Antibody Fv variants against a Providencia penicillin-binding protein

The target is a penicillin-binding protein from Providencia, possibly a single domain of it: MKITITISDGTVPAKSYDAFTDELRARVLEVYPGSDLYIIHDSGATTFETSGFHNDKEVHIVLHELVEDVLHHGHWSN

The starting Fv, with VH and VL each numbered sequentially: VH: EVQLVESGAEVKKPGSSVKVSCKASGDILKYLLVSWVRQAPGQGLEWMGGIDQLFGTTNYAQKFQGRVTITADESTSTAYMELSSLRSEDTAVYYCARPPLGRSEPLRLFRGLGVWGQGTTVTVSS VL: QSALTQPASVSGSLGQSVTISCTGSSSNIGDSDGVSWYQQHPGKAPNLMIYDTDRLSGVSNRFSGSKSGNTASLTISGLQAEDEADYYCSSIAESYVYVFGGGTKLTVL

Backbone model:
Amino acid sequence: MKITITISDGTVPAKSYDAFTDELRARVLEVYPGSDLYIIHDSGATTFETSGFHNDKEVHIVLHELVEDVLHHGHWSN
Amino acid sequence: EVQLVESGAEVKKPGSSVKVSCKASGDILKYLLVSWVRQAPGQGLEWMGGIDQLFGTTNYAQKFQGRVTITADESTSTAYMELSSLRSEDTAVYYCARPPLGRSEPLRLFRGLGVWGQGTTVTVSS
Amino acid sequence: QSALTQPASVSGSLGQSVTISCTGSSSNIGDSDGVSWYQQHPGKAPNLMIYDTDRLSGVSNRFSGSKSGNTASLTISGLQAEDEADYYCSSIAESYVYVFGGGTKLTVL
């Protein structure tokens, strides 16, 4: 099972990229252990690409929730 | 927690447009995620559409496609819903709503609309 | 014409239990992970109570959600006067795209 999360540039300050990415990775792997997880920072809109899951639409809903939770409640913002 | 505060009541003529604002305040995110739900007098809830700034998407219920425009201003943490070509049956309370943001909530509750504005009454009469 | 069908009204006496049904299709209920339930008192905005079986913080355990086939159910036990309200189910079609049921008026006798 593979997850690629592309985070739009400007979502977090560049100095916070590593802290945000580490926290998001931990949260995603808590829900989907054993997944091949790639987190990329790039231009354009934030996107999810998934493969090997039974219900990719449900996975995308969960990933959206996790990204929003880390953005709002994450320790990276300190 | 995030709070949603909507603009005041409006009285409009048939054929005109209305634009309702929804300001997010409190412990807010950089990106807005807002749905618009209306309720005509004595009727049920009706999802109109929503905006997700994180993904750059806007979705509309088929019934409102072509008449509703939902936008957001990140710098003011404000979402807008504009409904054009108003008719008397558009008389309703218009709510903005979003998922809850509490860390103590089960993750699946983020799928529901847990935070609501107070509602904006729009009256369409001649 | 909602894709989710609820009874127009239900009633129960103080201390009794009632169940409010929400019937849809395999695509919006049967194969989904559940529906959300909202309570709305007159003149107020709706309040999210439950997603599937998960209650929001502060919602009494008298409220429970369940699902069987294409029907989701909200059960309210130990009815109290303040439970008299309108109740809506809602399903999610994709990330943050919603459909609401027609609503059910609960009368506490």

All structures and outcomes here are computed predictions, not experimental measurements.

The first design carries VH Arg103Ser, and in the prediction it looks like a wash. The arginine forms a salt bridge with target Glu23, packs against target His73 and hydrogen bonds to its backbone, but also sits near the like charge of target Arg27. Serine keeps only the packing, and a few contacts elsewhere disappear. Relief from repulsion may offset these losses. The starting design remains the parent, the best so far and the base for the next edit.

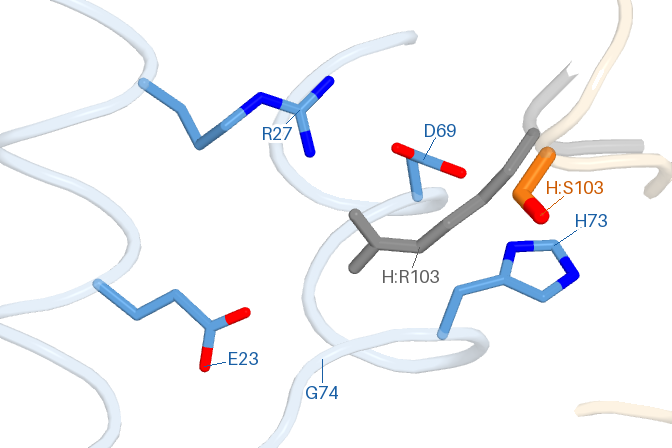
VH Arg103Ser, with the old side chain gray, the new one orange, and target Glu23, Arg27, Asp69, His73 and Gly74 blue. The close-ups each come from a single predicted structure, whose polar contacts are dashed; the text goes by what most predictions agree on, which may be fewer bonds.

If VH Leu101Thr goes ahead, the parent is expected to be matched as a binder. Leucine lies against target Glu68 and His72, and the shorter threonine gives up both contacts. The hydrogen bond from its backbone to target His73 survives, which suggests that the side-chain packing adds little. The edit is not kept.

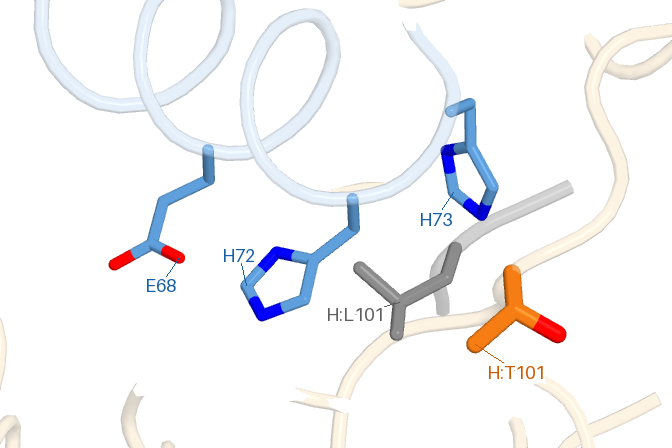
VH Leu101Thr beside target Glu68, His72 and His73.

For VH Phe110Lys, the model expects binding to hold. The ring rests on target Glu65 and Asp69, whereas lysine touches only Glu65 and makes no salt bridge despite its opposite charge. The backbone of VL Ile92 gains a hydrogen bond to target Lys57, while that of VH Arg111 loses one to target Glu65. The trade appears even, and phenylalanine stays.

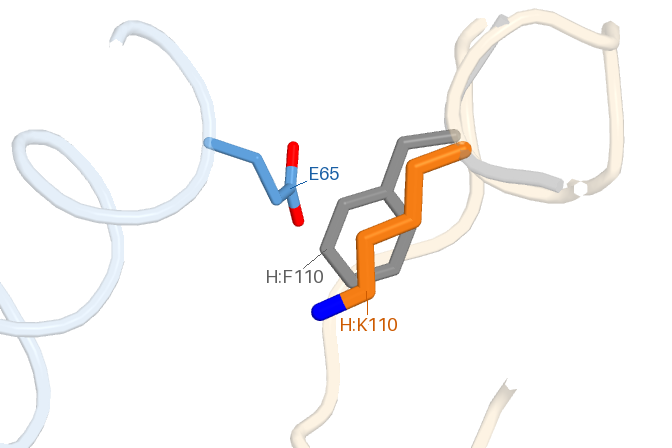
VH Phe110Lys near target Glu65, with the old binder laid onto the new pose.

The model suggests that VH Phe55Tyr leaves affinity lower than before. This CDR-H2 phenylalanine nestles against target Thr46, Thr47, Phe48 and His64, where a strand meets a helix. The tyrosine design cannot be placed reliably, so its contacts are unknown. One possibility is that the site has neither room nor a partner for the added hydroxyl. The parent stands.

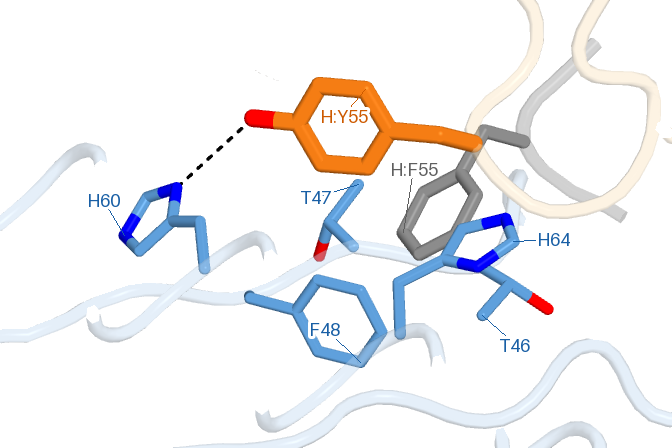
VH Phe55Tyr with target Thr46, Thr47, Phe48, His60 and His64.

The VH Leu101Glu mutant looks like a draw in predicted binding. Leucine's contacts with target Glu68, His72 and His73 shrink to a glancing touch on His73, and VH Arg98 and Arg111 each lose a salt bridge. In possible compensation, the VH Gly102 backbone bonds to target His73 and VH Phe110 reaches target Glu68. Leucine is retained, though it again seems dispensable.

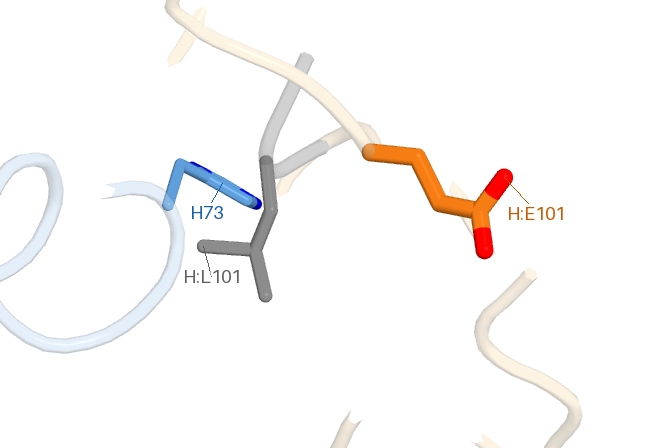
VH Leu101Glu near target His73, with the old binder laid onto the new pose.

With VH Asp27Tyr in place, the design is predicted to bind as well as the parent. Both side chains lean on target His72, so the ring finds no new partner. Nearby, VH Tyr31 loses its hydrogen bonds to the backbone of target Gly10 and Thr11, and VH Leu54 leaves target Leu71. The contacts do not explain why these losses are tolerated. The parent is unchanged.

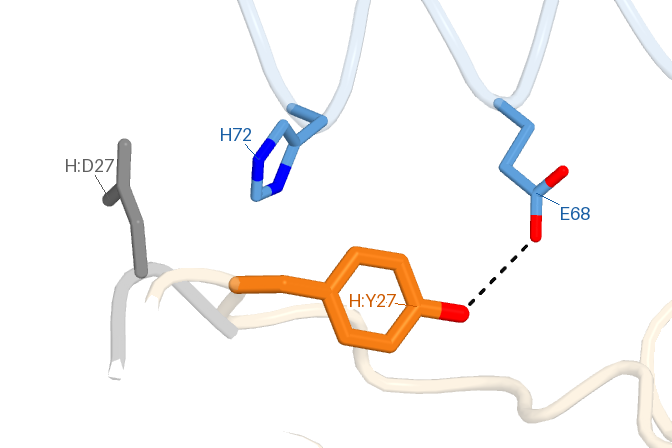
VH Asp27Tyr beside target Glu68 and His72.

For VH Phe55Leu, the model expects binding to rise. Leucine keeps the ring's contacts with target Thr46, Phe48 and His64 and lets go of Thr47. Its neighbor VH Leu54 gains target His64 and loses target Leu71. A smaller hydrophobic side chain plausibly lets the loop settle more comfortably between strand and helix, which would also fit the tyrosine result. This design becomes the parent.

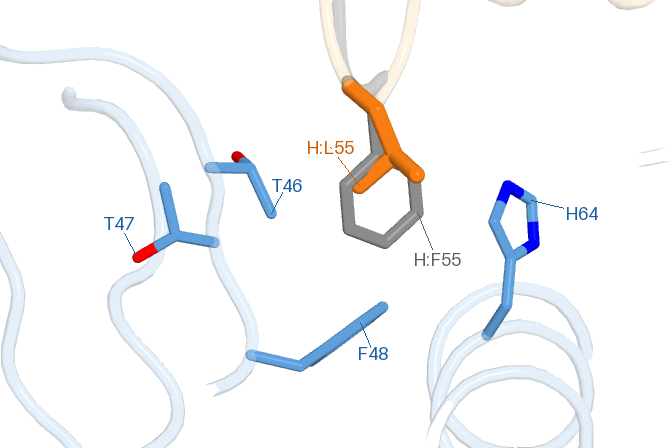
VH Phe55Leu with target Thr46, Thr47, Phe48 and His64.

The model suggests that VL Ser32Asp leaves affinity higher than before. The CDR-L1 serine only grazes target Glu58. Aspartate engages a target loop, packing against and hydrogen bonding to His54 while its backbone bonds to Asn55. VL Asp33 also gains a salt bridge with target Lys57, and VL Tyr96 reaches target Ile61. The benefit probably comes from this broader involvement of VL, and the edit is carried forward.

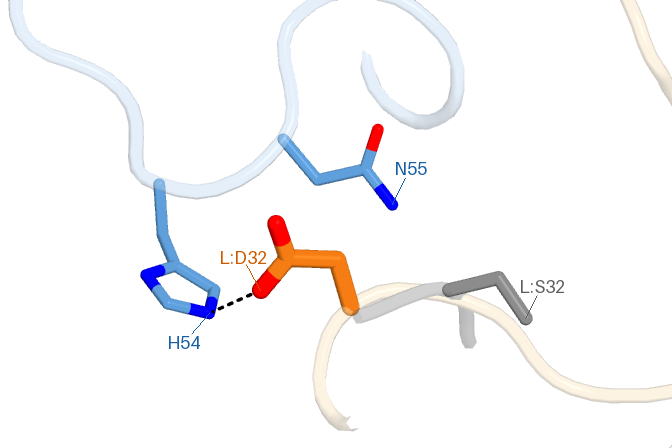
VL Ser32Asp near target His54 and Asn55, with the old binder laid onto the new pose.

Against this new parent, the modelled VH Leu29Ser mutant looks like a wash. Leucine covers target Glu68 and His72, which serine scarcely reaches. VH Asp27 picks up packing with target His73, while VH Arg103 loses it with target Asp69. As at VH position 101, hydrophobic cover on this polar stretch of helix seems to be worth little. The edit is set aside.

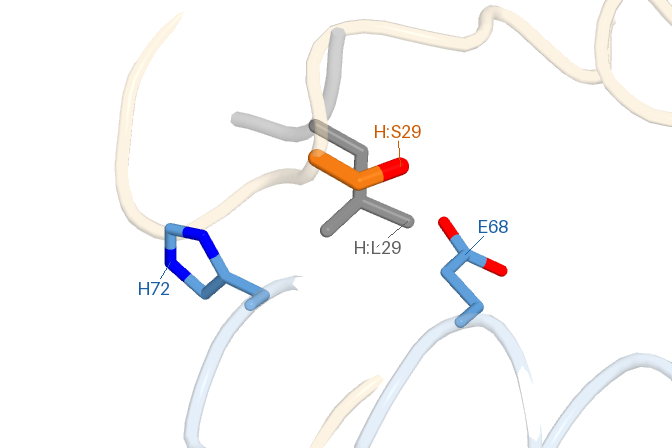
VH Leu29Ser beside target Glu68 and His72.

If VH Asp27Lys is made, predicted binding stays level with the parent's. Here the aspartate hydrogen bonds to target His72 and His73 and rests against His72. Lysine directs both its bond and its packing to His73, and VH Leu29 slips off target Glu68. Histidine can donate or accept a hydrogen bond, which may be why either charge is tolerated. Aspartate stays.

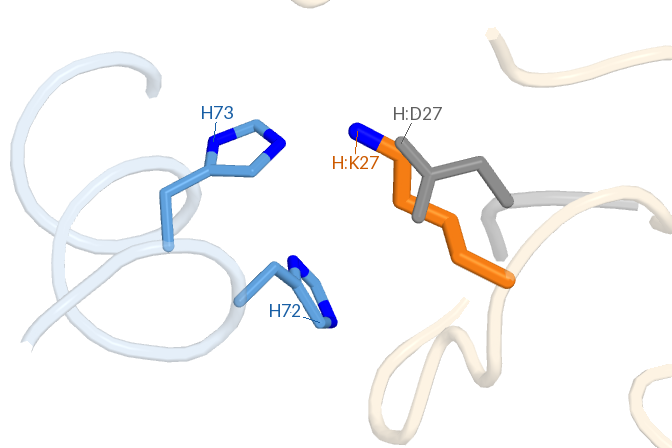
VH Asp27Lys with target His72 and His73.

For VL Glu94Gln, the model expects no real change in binding. Glutamate and glutamine alike only brush target Lys57, and no other contact shifts. With no salt bridge to break, removing the charge apparently costs nothing. The parent is retained.

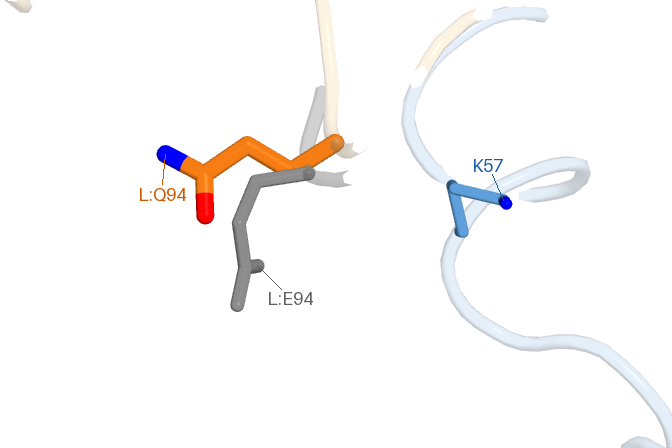
VL Glu94Gln near target Lys57.

The model suggests that VH Phe110Asn leaves affinity where it was. Phenylalanine presses on target Glu65, while asparagine hardly meets it, and VL Asp32 loses its hold on target His54 and Asn55. In exchange, VH Arg111 gains a salt bridge with target Glu65, and VH Leu29 and Leu101 reach target Leu71 and His72, respectively. These shifts may cancel, and the edit is not kept.

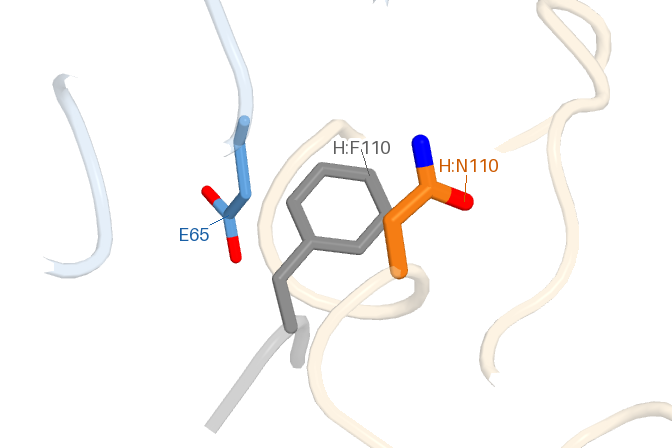
VH Phe110Asn beside target Glu65.

As computed, the VH Leu55Ile mutant looks neither better nor worse. Leucine touches target Thr46, Phe48 and His64, but isoleucine, which branches closer to the backbone, touches only Thr46. New packing of VH Leu101 against target Glu68, Asp69 and His72 may make up the difference. Leucine remains in the parent.

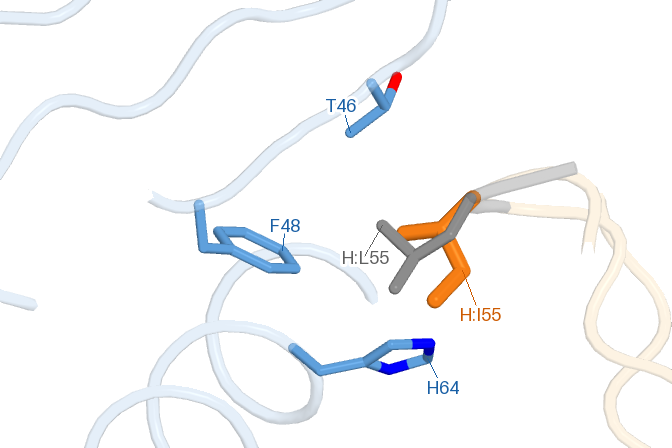
VH Leu55Ile with target Thr46, Phe48 and His64.

If VH Arg111Ser goes ahead, the parent is predicted to be outperformed as a binder by a wide margin. Arginine lies against target Glu58 and Ile61 and forms a salt bridge with Glu58, whereas serine makes little contact with either. VH Arg108 takes over that salt bridge, VH Leu107 gains target Leu66, and VH Leu54 gains target Glu68. Some contacts go, including the salt bridge from VH Arg98 to target Glu68 and the hydrogen bond from VL Asp32 to target His54.

A reasonable inference is that the long arginine crowds CDR-H3 against the helix, and that a small residue lets its neighbors fit better. A side chain can make attractive contacts and still hold a design back. This design becomes the parent.

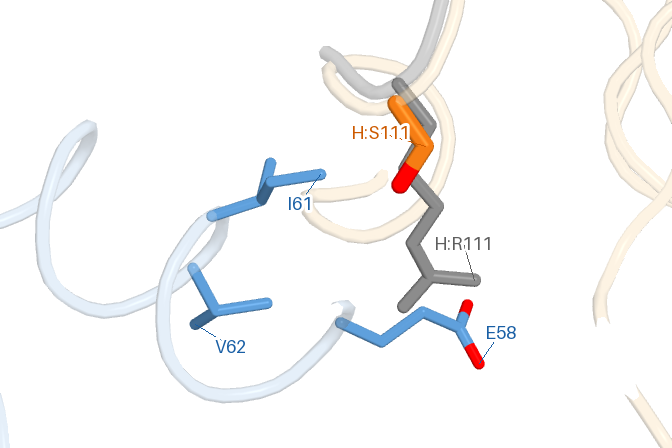
VH Arg111Ser with target Glu58, Ile61 and Val62.

For VH Phe110Lys on this parent, the model again expects binding to hold. Lysine keeps the packing against target Glu65 and this time adds a salt bridge to it, but VH Leu54 loses target Glu68 and VH Leu107 loses target Val31. Those losses, or the cost of stripping water from the charges, may absorb any gain. Phenylalanine stays.

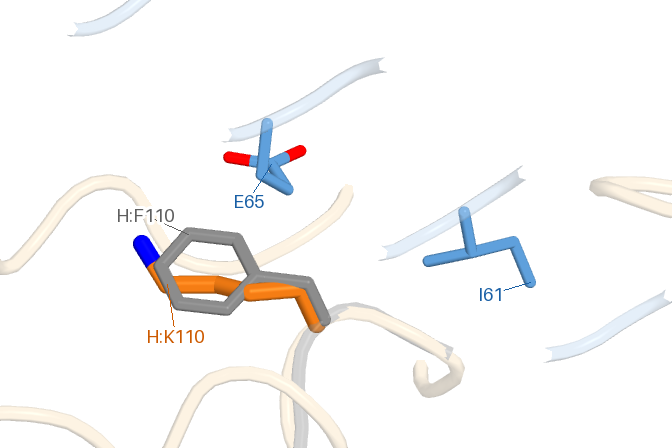
VH Phe110Lys beside target Ile61 and Glu65.

The model suggests that VH Phe110Leu leaves affinity about the same. Leucine sits against target Glu65 as the ring does. Hydrogen bonds appear from the VH Gly102 backbone to target Glu65 and from VH Arg103 to target His73, while VH Leu107 loses target Leu66. The position seems not to need an aromatic ring, but the edit is not carried forward.

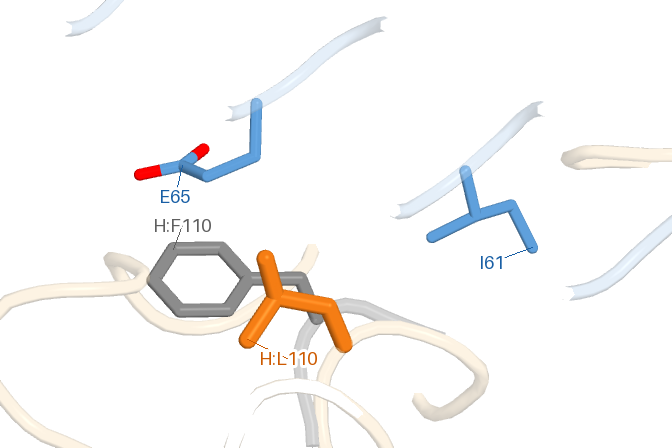
VH Phe110Leu beside target Ile61 and Glu65.

In the prediction, the VL Tyr96Val mutant looks like a step backward. The CDR-L3 tyrosine spans target Ile61 and His64, about one helical turn apart, while valine makes no lasting target contact. Several VH contacts rearrange, with Leu33 reaching target His64 and Leu107 losing target Val62. Valine is probably too short to cover this face of the helix, and the parent stands.

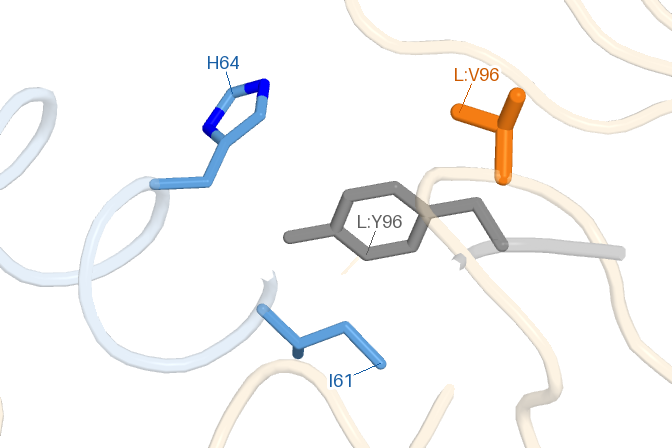
VL Tyr96Val with target Ile61 and His64.

The best design overall is VH Phe55Leu + VH Arg111Ser + VL Ser32Asp. Its interface is modelled with confidence, and it is predicted to bind far better than the start.

Its sequence is: VH: EVQLVESGAEVKKPGSSVKVSCKASGDILKYLLVSWVRQAPGQGLEWMGGIDQLLGTTNYAQKFQGRVTITADESTSTAYMELSSLRSEDTAVYYCARPPLGRSEPLRLFSGLGVWGQGTTVTVSS VL: QSALTQPASVSGSLGQSVTISCTGSSSNIGDDDGVSWYQQHPGKAPNLMIYDTDRLSGVSNRFSGSKSGNTASLTISGLQAEDEADYYCSSIAESYVYVFGGGTKLTVL

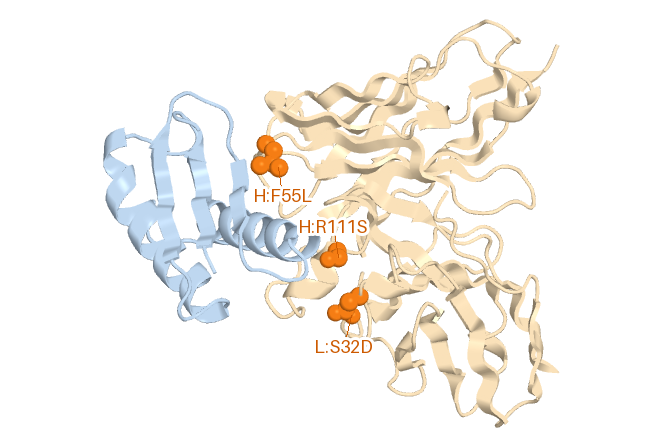
The final complex, with the target pale blue, the binder pale orange, and the side chains from VH Phe55Leu, VH Arg111Ser and VL Ser32Asp as orange spheres.

The predictions favor a binder that fits closely along the target's helical stretch from Lys57 to His73, especially around Ile61 and His64. They favor a medium aliphatic side chain, leucine or isoleucine, at VH position 55, the large tyrosine ring at VL position 96, and aspartate at VL position 32 near target His54. The largest gain comes with a small serine at VH position 111. In that arrangement VH Arg108 pairs with target Glu58, VL Asp33 pairs with target Lys57, and VH Leu54 and Leu107 supply hydrophobic packing, although no edit tests these residues directly.

VH positions 27, 29, 101, 103 and 110 and VL position 94 tolerate the replacements tried without improving. The choices to avoid, by these predictions, are an aromatic ring at VH position 55, particularly tyrosine, a bulky arginine at VH position 111, and a short valine at VL position 96.